User: The target is a bacterial RelE/ParE family toxin: MQIRWLPSAAEDLEGIHEYLSSNHPNYAARTIRAIYEAVQGLRRFPYRGRPTSEPGVRVMQLPRSPYLIFYRLHEGAIEVLYIRHGAQDNPL

The starting nanobody is: QVQLVESGGGLVQAGGSLRLSCAASGSILYILEMGWYRQAPGKERELVAAITGKSGTIYADSVKGRFTISRDNAKNTVYLQMNSLKPEDTAVYYCNFFAFARSRGVIVLYDYWGKGTPVTVSS

Predicted complex (target, then binder):
Amino acid sequence: MQIRWLPSAAEDLEGIHEYLSSNHPNYAARTIRAIYEAVQGLRRFPYRGRPTSEPGVRVMQLPRSPYLIFYRLHEGAIEVLYIRHGAQDNPL
Amino acid sequence: QVQLVESGGGLVQAGGSLRLSCAASGSILYILEMGWYRQAPGKERELVAAITGKSGTIYADSVKGRFTISRDNAKNTVYLQMNSLKPEDTAVYYCNFFAFARSRGVIVLYDYWGKGTPVTVSS
């Protein structure tokens, strides 16, 4: 199953990376890797995320990160839609 | 489509220096991390040095003060200056780019690896 990133999701991860790297480069590296590995794990467990109020959209929270990863299954692929910080309002 | 090409390895006497280079080609959109790993025979691959963001650097304890990682953002190139080399630095050195790239019209995030460049430090 292919994993693809919407432009919005890539921009969100880039923004997270820039913010964290300015302040805490070791934490930035670990956080970005944790997000990547969680997304890769969806190839084995595509329904691991919880359903959201938006039809077809699921959300996955990392156990040691405040980030929420929103994704969908679309046309045989996993599409990463956007990433939010757990202390922010969700734009659902 | 994205390819990494290492250069600068070889045979060197203990106390000597080498400069490794790794250039990335292809449709890279954004680099999250770049760095160098090494693997000696019978050992696990280990991080040597990495750059995250614009200037965040990470070094293995065994190389601090001897090795310096740097980058050329204009060329998608990472360097490893290795000074005061020791026989225990003998390994195959692999470069790594962790990056967003365009592949067949879609955005992918992938962990790109070079094929490795051997470094041998003789006493």
């Amino acid at each position: 199953m292919q994993i693809r990133w919407l432009p919005s999701a890539a921009e969100d991860l880039e923004g997270i990376h820039e913010y964290l790297s300015s302040n805490h480069p070791n934490y930035a590296a670990r956080t970005i890797r944790a997000i990547y590995e969680a997304v890769q794990g969806l190839r084995r467990f595509p329904y691991r995320g919880r359903p959201t109020s938006e039809p077809g959209v699921r959300v996955m929270q990392l156990p040691r990160s405040p980030y929420l990863i929103f994704y969908r299954l679309h046309e045989g692929a996993i599409e990463v839609l956007y990433i939010r910080h757990g202390a922010q309002d969700n734009p659902l | 489509q994205v390819q990494l090409v290492e250069s600068g390895g070889g045979l060197v006497q203990a106390g000597g220096s080498l400069r490794l280079s790794c250039a990335a080609s292809g449709s890279i959109l954004y680099i999250l991390e770049m760095g160098w790993y090494r693997q000696a025979p019978g050992k696990e691959r280990e991080l040597v040095a990495a750059i995250t963001g614009k200037s965040g650097t990470i070094y293995a304890d065994s190389v601090k003060g001897r090795f310096t990682i740097s980058r050329d953002n204009a060329k998608n190139t990472v360097y490893l200056q290795m000074n005061s080399l020791k026989p225990e630095d003998t390994a195959v050195y692999y470069c790594n780019f962790f990056a967003f790239a365009r592949s067949r019209g879609v955005i992918v995030l992938y962990d790109y690896w070079g094929k490795g460049t051997p470094v041998t430090v003789s006493s």

Where do they meet?

Expert: The nanobody covers a helical face of the toxin, including Leu13, Glu14, His17, Ile32, Arg33 and Tyr36, and the strand carrying Trp5. All structures and binding outcomes here are computed, not measured. Numbering is sequential along each chain, not by an antibody scheme. Changed residues are the binder's; the partners they touch are the target's.

User: The first candidate changes Tyr30 to Arg, Glu33 to Asp, Phe98 to Tyr and Leu109 to Val. The originals touch, respectively, Glu14, His17 and Glu18; Arg33; Ile32, Arg33 and Tyr36; and Trp5 and Tyr36. What happens?

Expert: Binding is predicted to weaken sharply. No reliable complex emerges, so contacts cannot explain why. The starting design stays.

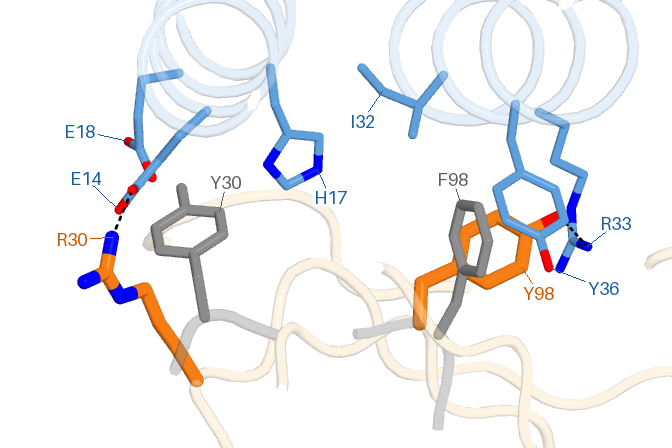
Phe98 to Tyr and Tyr30 to Arg near Tyr36 and His17, with old side chains gray, new ones orange and target residues blue. In every panel, a dashed line is a polar contact in that particular model; the text follows the consensus of the predictions, so the two can differ.

User: What about Phe98 to Leu and Phe100 to Leu, in CDR3? Phe100 lies against Trp5, Ala10, Leu13 and Glu14.

Expert: The pair is predicted to boost binding and becomes the best design so far. Leu98 meets Arg33 and Tyr36, and Leu100 meets Ala10 and Leu13. Smaller side chains may let neighbors settle closer: binder Ile107 now reaches Ala10.

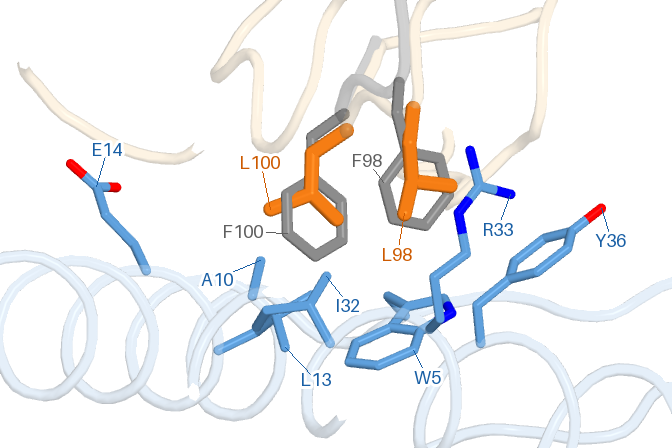
Phe98 to Leu and Phe100 to Leu beside Leu13 and Tyr36.

User: Building on that, Leu109 to Val and Asp111 to Leu? Leu109 touches Trp5, Leu13 and Tyr36; Asp111 salt-bridges Arg33.

Expert: These are expected to reduce affinity and are dropped. Val109 falls short of Tyr36, and binder Asn96 loses its hydrogen bond to Arg33. Leu111's contacts with both target residues apparently don't compensate.

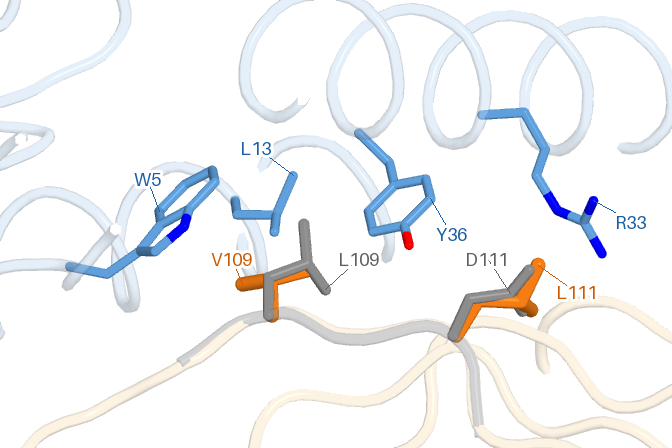
Leu109 to Val and Asp111 to Leu near Trp5, Arg33 and Tyr36.

User: Tyr30 to Ile, Glu33 to Gln, Thr52 to Tyr and Val108 to Ile? Tyr30 hydrogen-bonds His17, Glu33 salt-bridges Arg33, Thr52 touches Ala29, and Val108 grazes Trp5.

Expert: The set is predicted to diminish binding and is discarded. Ile30 loses His17, Gln33 only hydrogen-bonds Arg33, and bulky Tyr52 adds no partner. The cause is unclear.

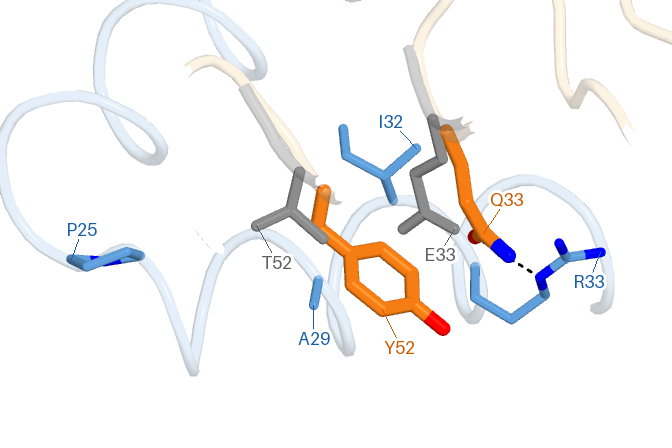
Thr52 to Tyr and Glu33 to Gln near Ala29 and Arg33.

User: Tyr30 to Ser, Glu33 to Ile, Ser55 to Gly and Val106 to Ala? Ser55 has no lasting partner; Val106 rests on Arg4.

Expert: Predicted binding holds level, so nothing is adopted. Ser30 hydrogen-bonds Glu14 and Ile33 touches Ala29, suggesting that the tyrosine and this salt bridge are replaceable.

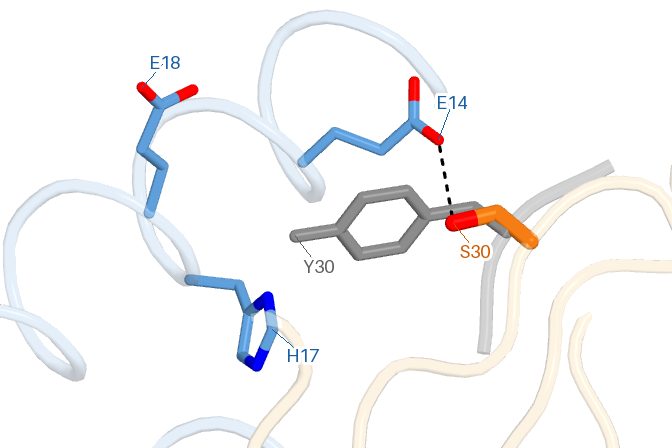
Tyr30 to Ser near Glu14 and His17.

User: Thr52 to Val, Thr57 to Ile, Tyr110 to Gly and Asp111 to Asn? Thr57 makes no stable contact, Tyr110 brushes Tyr36, and Asp111 touches it alongside Arg33.

Expert: Together they are expected to enhance affinity, and all carry forward. Val52 keeps Ala29, Asn111 keeps Tyr36 without the salt bridge, and binder Leu98 gains Ile32. Better nonpolar packing may help, though no single change can be credited.

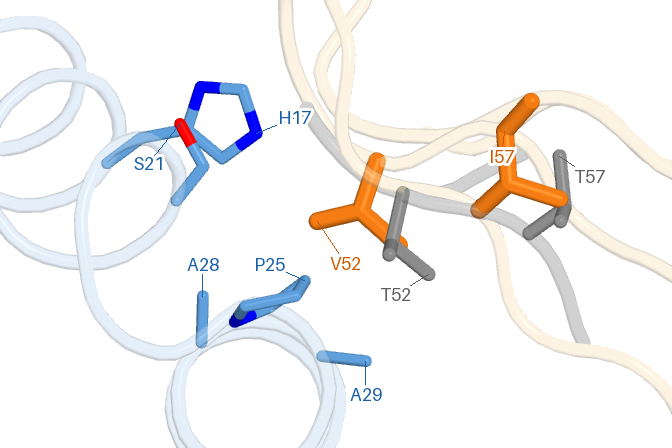
Thr52 to Val and Thr57 to Ile near Pro25 and Ala29.

User: Leu32 to Met and Leu100 to Val? Leu32 touches Leu13, His17 and Ile32; Leu100 covers Ala10, Leu13 and Glu14.

Expert: Expected affinity hardly moves, and neither is kept. Met32 adds Glu14 while Val100 largely withdraws, perhaps offsetting each other.

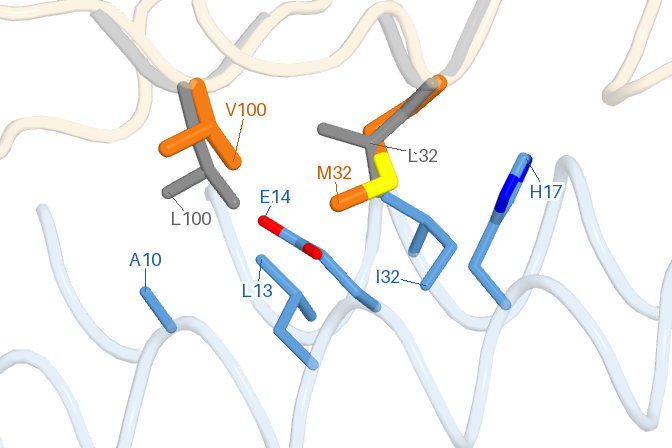
Leu32 to Met and Leu100 to Val around Leu13.

User: Changing those leucines differently: Leu32 to Phe and Leu100 to Phe, plus Tyr30 to Pro and Ile58 to Trp? Ile58 touches Asn26.

Expert: This is predicted to weaken binding and is set aside. Pro30 loses His17, and Trp58 only skims Asn26. Both phenylalanines meet Leu13, possibly crowding that patch.

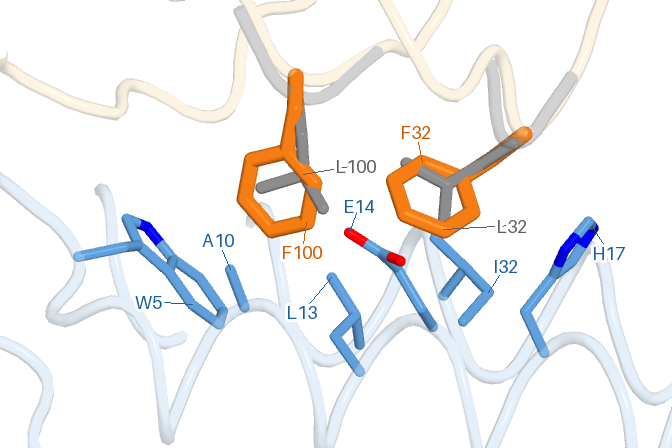
Leu32 to Phe and Leu100 to Phe around Leu13 and His17.

User: Ile58 to Leu, Asn96 to Gln, Ile107 to Tyr and Asn111 to Trp? Asn96 hydrogen-bonds Arg33; Ile107 pairs backbones with Trp5 and touches Trp5, Pro7 and Ala10.

Expert: They are expected to reduce affinity greatly and go no further. Gln96 loses Arg33, and Tyr107 keeps the backbone bond but packs only against Pro7. Trp111 occupies Arg33 and Tyr36, perhaps displacing binder Leu98, which loses its contacts.

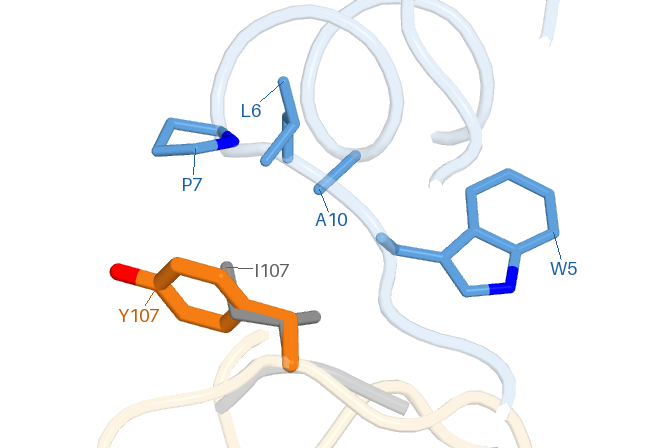
Ile107 to Tyr near Trp5, Pro7 and Ala10.

User: Gly56 to Ser, at the edge of Pro25, and Leu100 to Asp, over Ala10, Leu13 and Glu14?

Expert: Weaker binding is predicted, so both are dropped. Ser56 hydrogen-bonds Ser21's backbone, but Asp100 gives up nonpolar packing and sits near Glu14, where like charges probably repel.

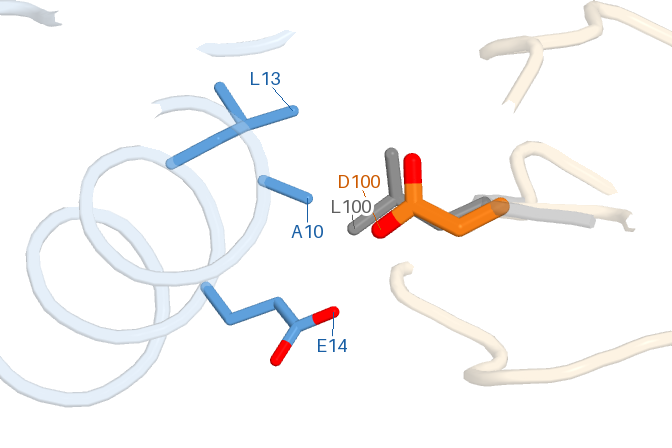
Leu100 to Asp beside Leu13 and Glu14.

User: Ile31 to Ser, Leu32 to Val, Gly56 to Tyr and Val106 to Ala? Ile31 just grazes His17, which Leu32 contacts along with Leu13 and Ile32.

Expert: The combination is predicted to diminish binding and isn't retained. Tyr56 gains Pro25 and Asn26, but Val32 misses Leu13, and binder Gly53 and Ile58 lose His17 and Asn26, respectively. Those losses may outweigh the gain.

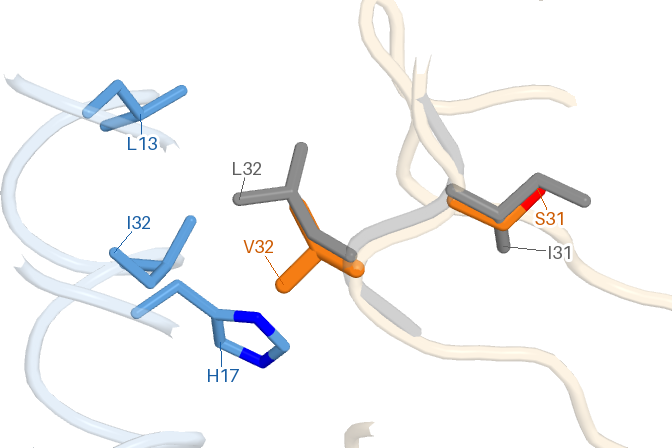
Leu32 to Val and Ile31 to Ser near Leu13 and His17.

User: Tyr30 to Lys and Ala99 to Leu? Tyr30 touches Glu14 and His17; Ala99 has no regular partner.

Expert: These are predicted to strengthen binding, giving a new best design so far. Lys30 lies against Glu14, while Leu99 still has no partner. Binder Glu33 gains a hydrogen bond to His17 as Leu32 releases His17 and Leu13. Positive charge may suit the acidic patch, though Leu99 could act indirectly.

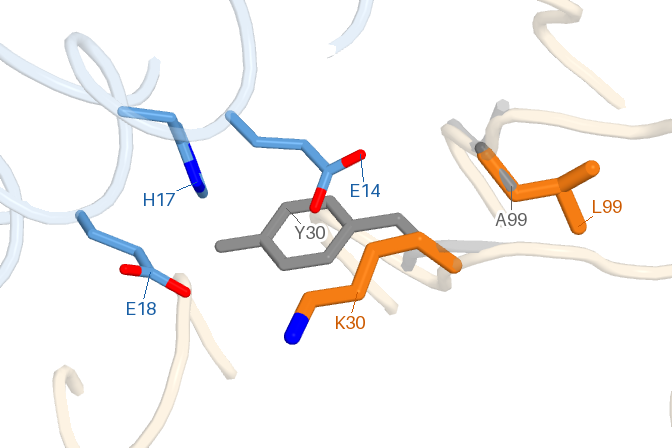
Tyr30 to Lys and Ala99 to Leu, with Glu14, His17 and Glu18.

User: Leu32 to His, Glu33 to Asp, Val106 to Thr and Gly110 to Lys? Leu32 now touches only Ile32, while Glu33 links His17, Ala29 and Arg33.

Expert: Affinity is expected to fall, so none stays. Shorter Asp33 reaches only His17. His32 makes more contacts, but its polar ring may suit Leu13 and Ile32 poorly.

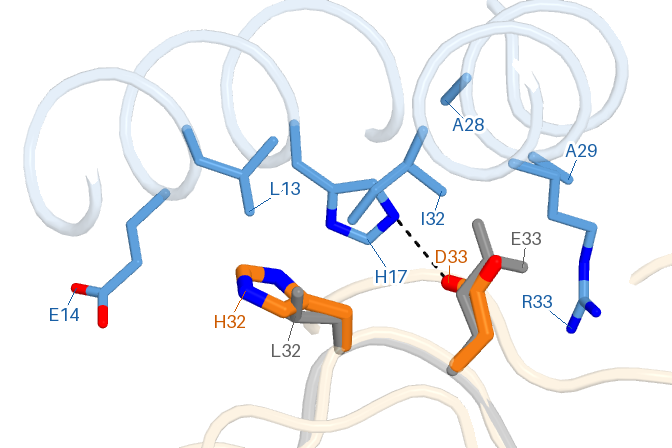
Glu33 to Asp and Leu32 to His near His17, Ile32 and Arg33.

User: Glu33 to Met at that same link, and Val106 to Trp over Arg4?

Expert: Binding is predicted to stay similar, leaving the best design so far in place. Trp106 keeps Arg4, Met33 lies along Ala29 and Arg33, and binder Leu32 regains His17 and Leu13. Packing seems able to replace the salt bridge.

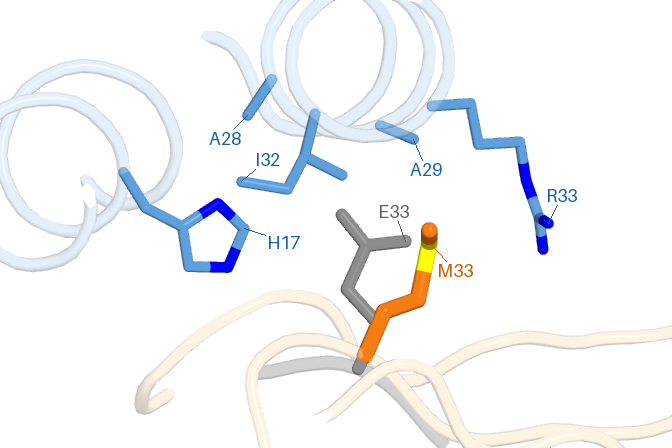
Glu33 to Met beside Ala29 and Arg33.

User: Ile57 to Val, barely at Pro25, and Leu98 to Arg, against Ile32 and Tyr36?

Expert: That is predicted to diminish binding severely and is discarded. Arg98 approaches Arg33, which loses its bonds to binder Glu33 and Asn96. Charge repulsion is the likely cause.

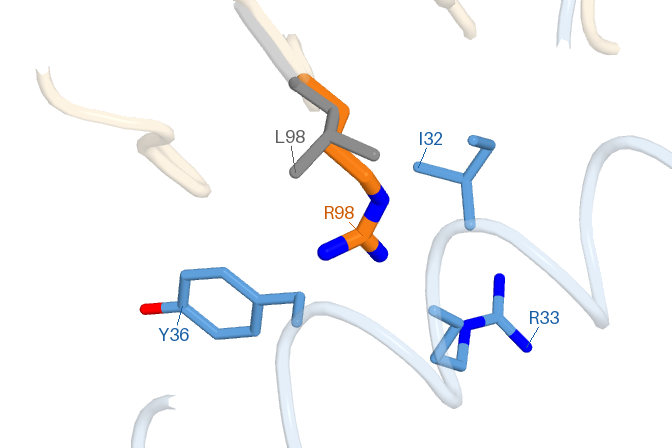
Leu98 to Arg near Ile32, Arg33 and Tyr36.

User: Leu32 to Trp, at Ile32, and Ile107 to Asn, at Trp5, Pro7 and Ala10?

Expert: A large drop in affinity is expected, and both are rejected. Asn107 adds a hydrogen bond to Trp5's backbone but loses Pro7 and Ala10. Trp32 reaches Leu13 and Glu14, perhaps crowding binder Leu100, which loses contacts.

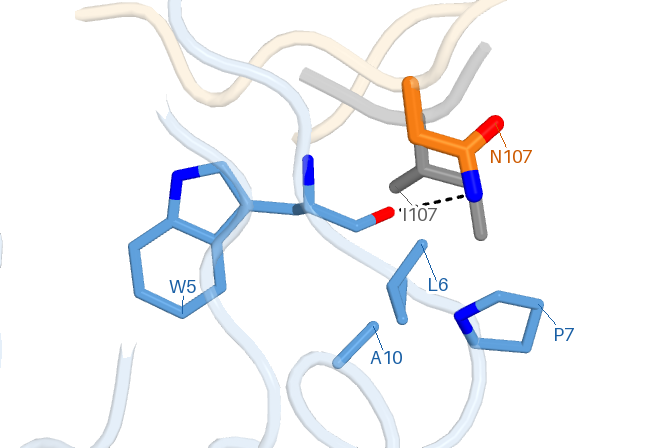
Ile107 to Asn near Trp5, Pro7 and Ala10.

User: Leu32 to Tyr, Ile58 to Val, Val108 to Ala and Asn111 to Asp? Ile58 covers Pro25 and Asn26; Asn111 touches Tyr36.

Expert: They are predicted to weaken binding greatly and aren't kept. Asp111 restores a salt bridge to Arg33, but Val58 loses both partners. Tyr32 reaches His17, possibly displacing binder Glu33 from it.

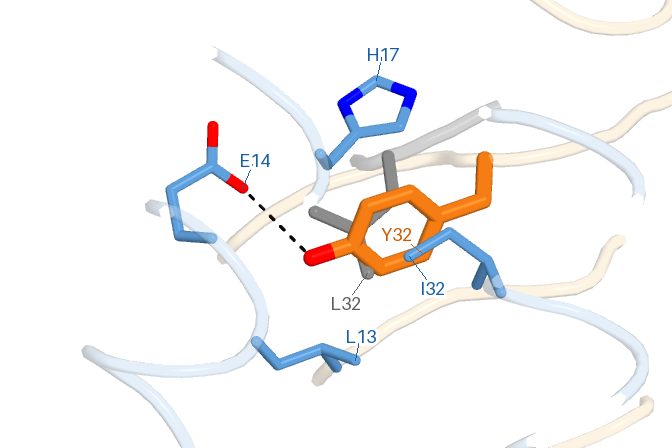
Leu32 to Tyr near Leu13, His17 and Ile32.

User: Ile58 to Leu, over Pro25 and Asn26, and Asn96 to Gly, at Arg33?

Expert: This is expected to reduce affinity and is dropped. Leu58 keeps both partners, so Gly96's missing hydrogen bond is the likelier cause, although binder Asn111 now bonds to Arg33.

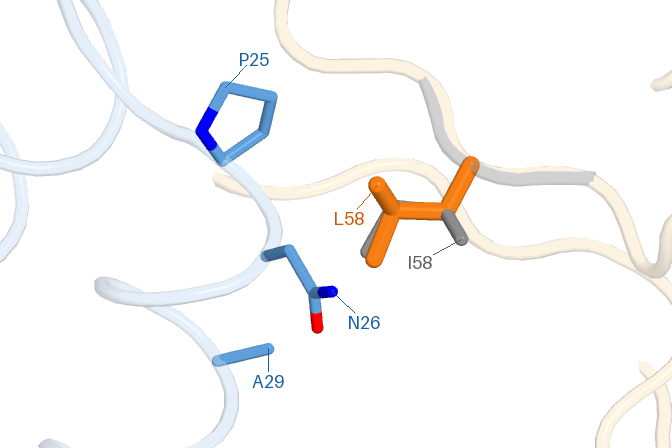
Ile58 to Leu near Pro25 and Asn26.

User: Which design is best overall?

Expert: The one combining Lys30, Val52, Ile57, Leu98, Leu99, Leu100, Gly110 and Asn111. It is predicted to bind far more strongly than the start, with a confidently modelled interface: QVQLVESGGGLVQAGGSLRLSCAASGSILKILEMGWYRQAPGKERELVAAIVGKSGIIYADSVKGRFTISRDNAKNTVYLQMNSLKPEDTAVYYCNFLLLARSRGVIVLGNYWGKGTPVTVSS

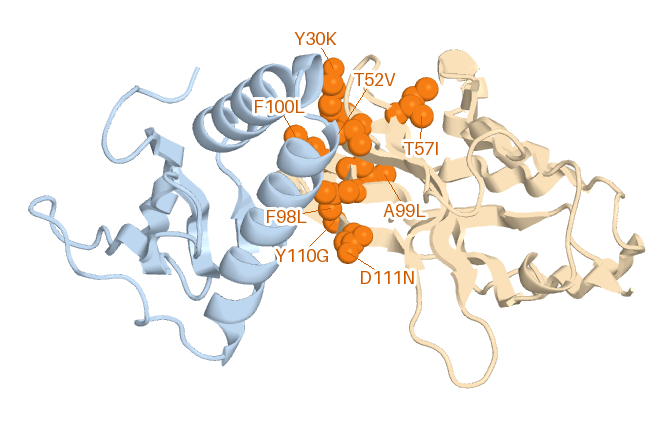
The final complex, target pale blue and binder pale orange, with side chains that differ from the start as orange spheres.

User: What does this target want from a binder?

Expert: The predictions favor medium-sized aliphatic side chains in CDR3: Leu98 against target Ile32 and Tyr36, Leu100 over Ala10, Ile107 along Trp5 and Pro7, and Leu109 across Trp5, Leu13 and Tyr36. They also favor leucine or methionine at binder position 32, Val52 and Ile58 at target Pro25, Lys30 near Glu14, Asn96 bonding to Arg33, and neutral Asn111. Binder positions 33 and 106 appear more tolerant.

Most changes come in groups, so the cautions are inferences: avoid rings at binder position 32, positive charge at 98, negative charge at 100, shortening Leu109, and replacing Ile107 or Asn96.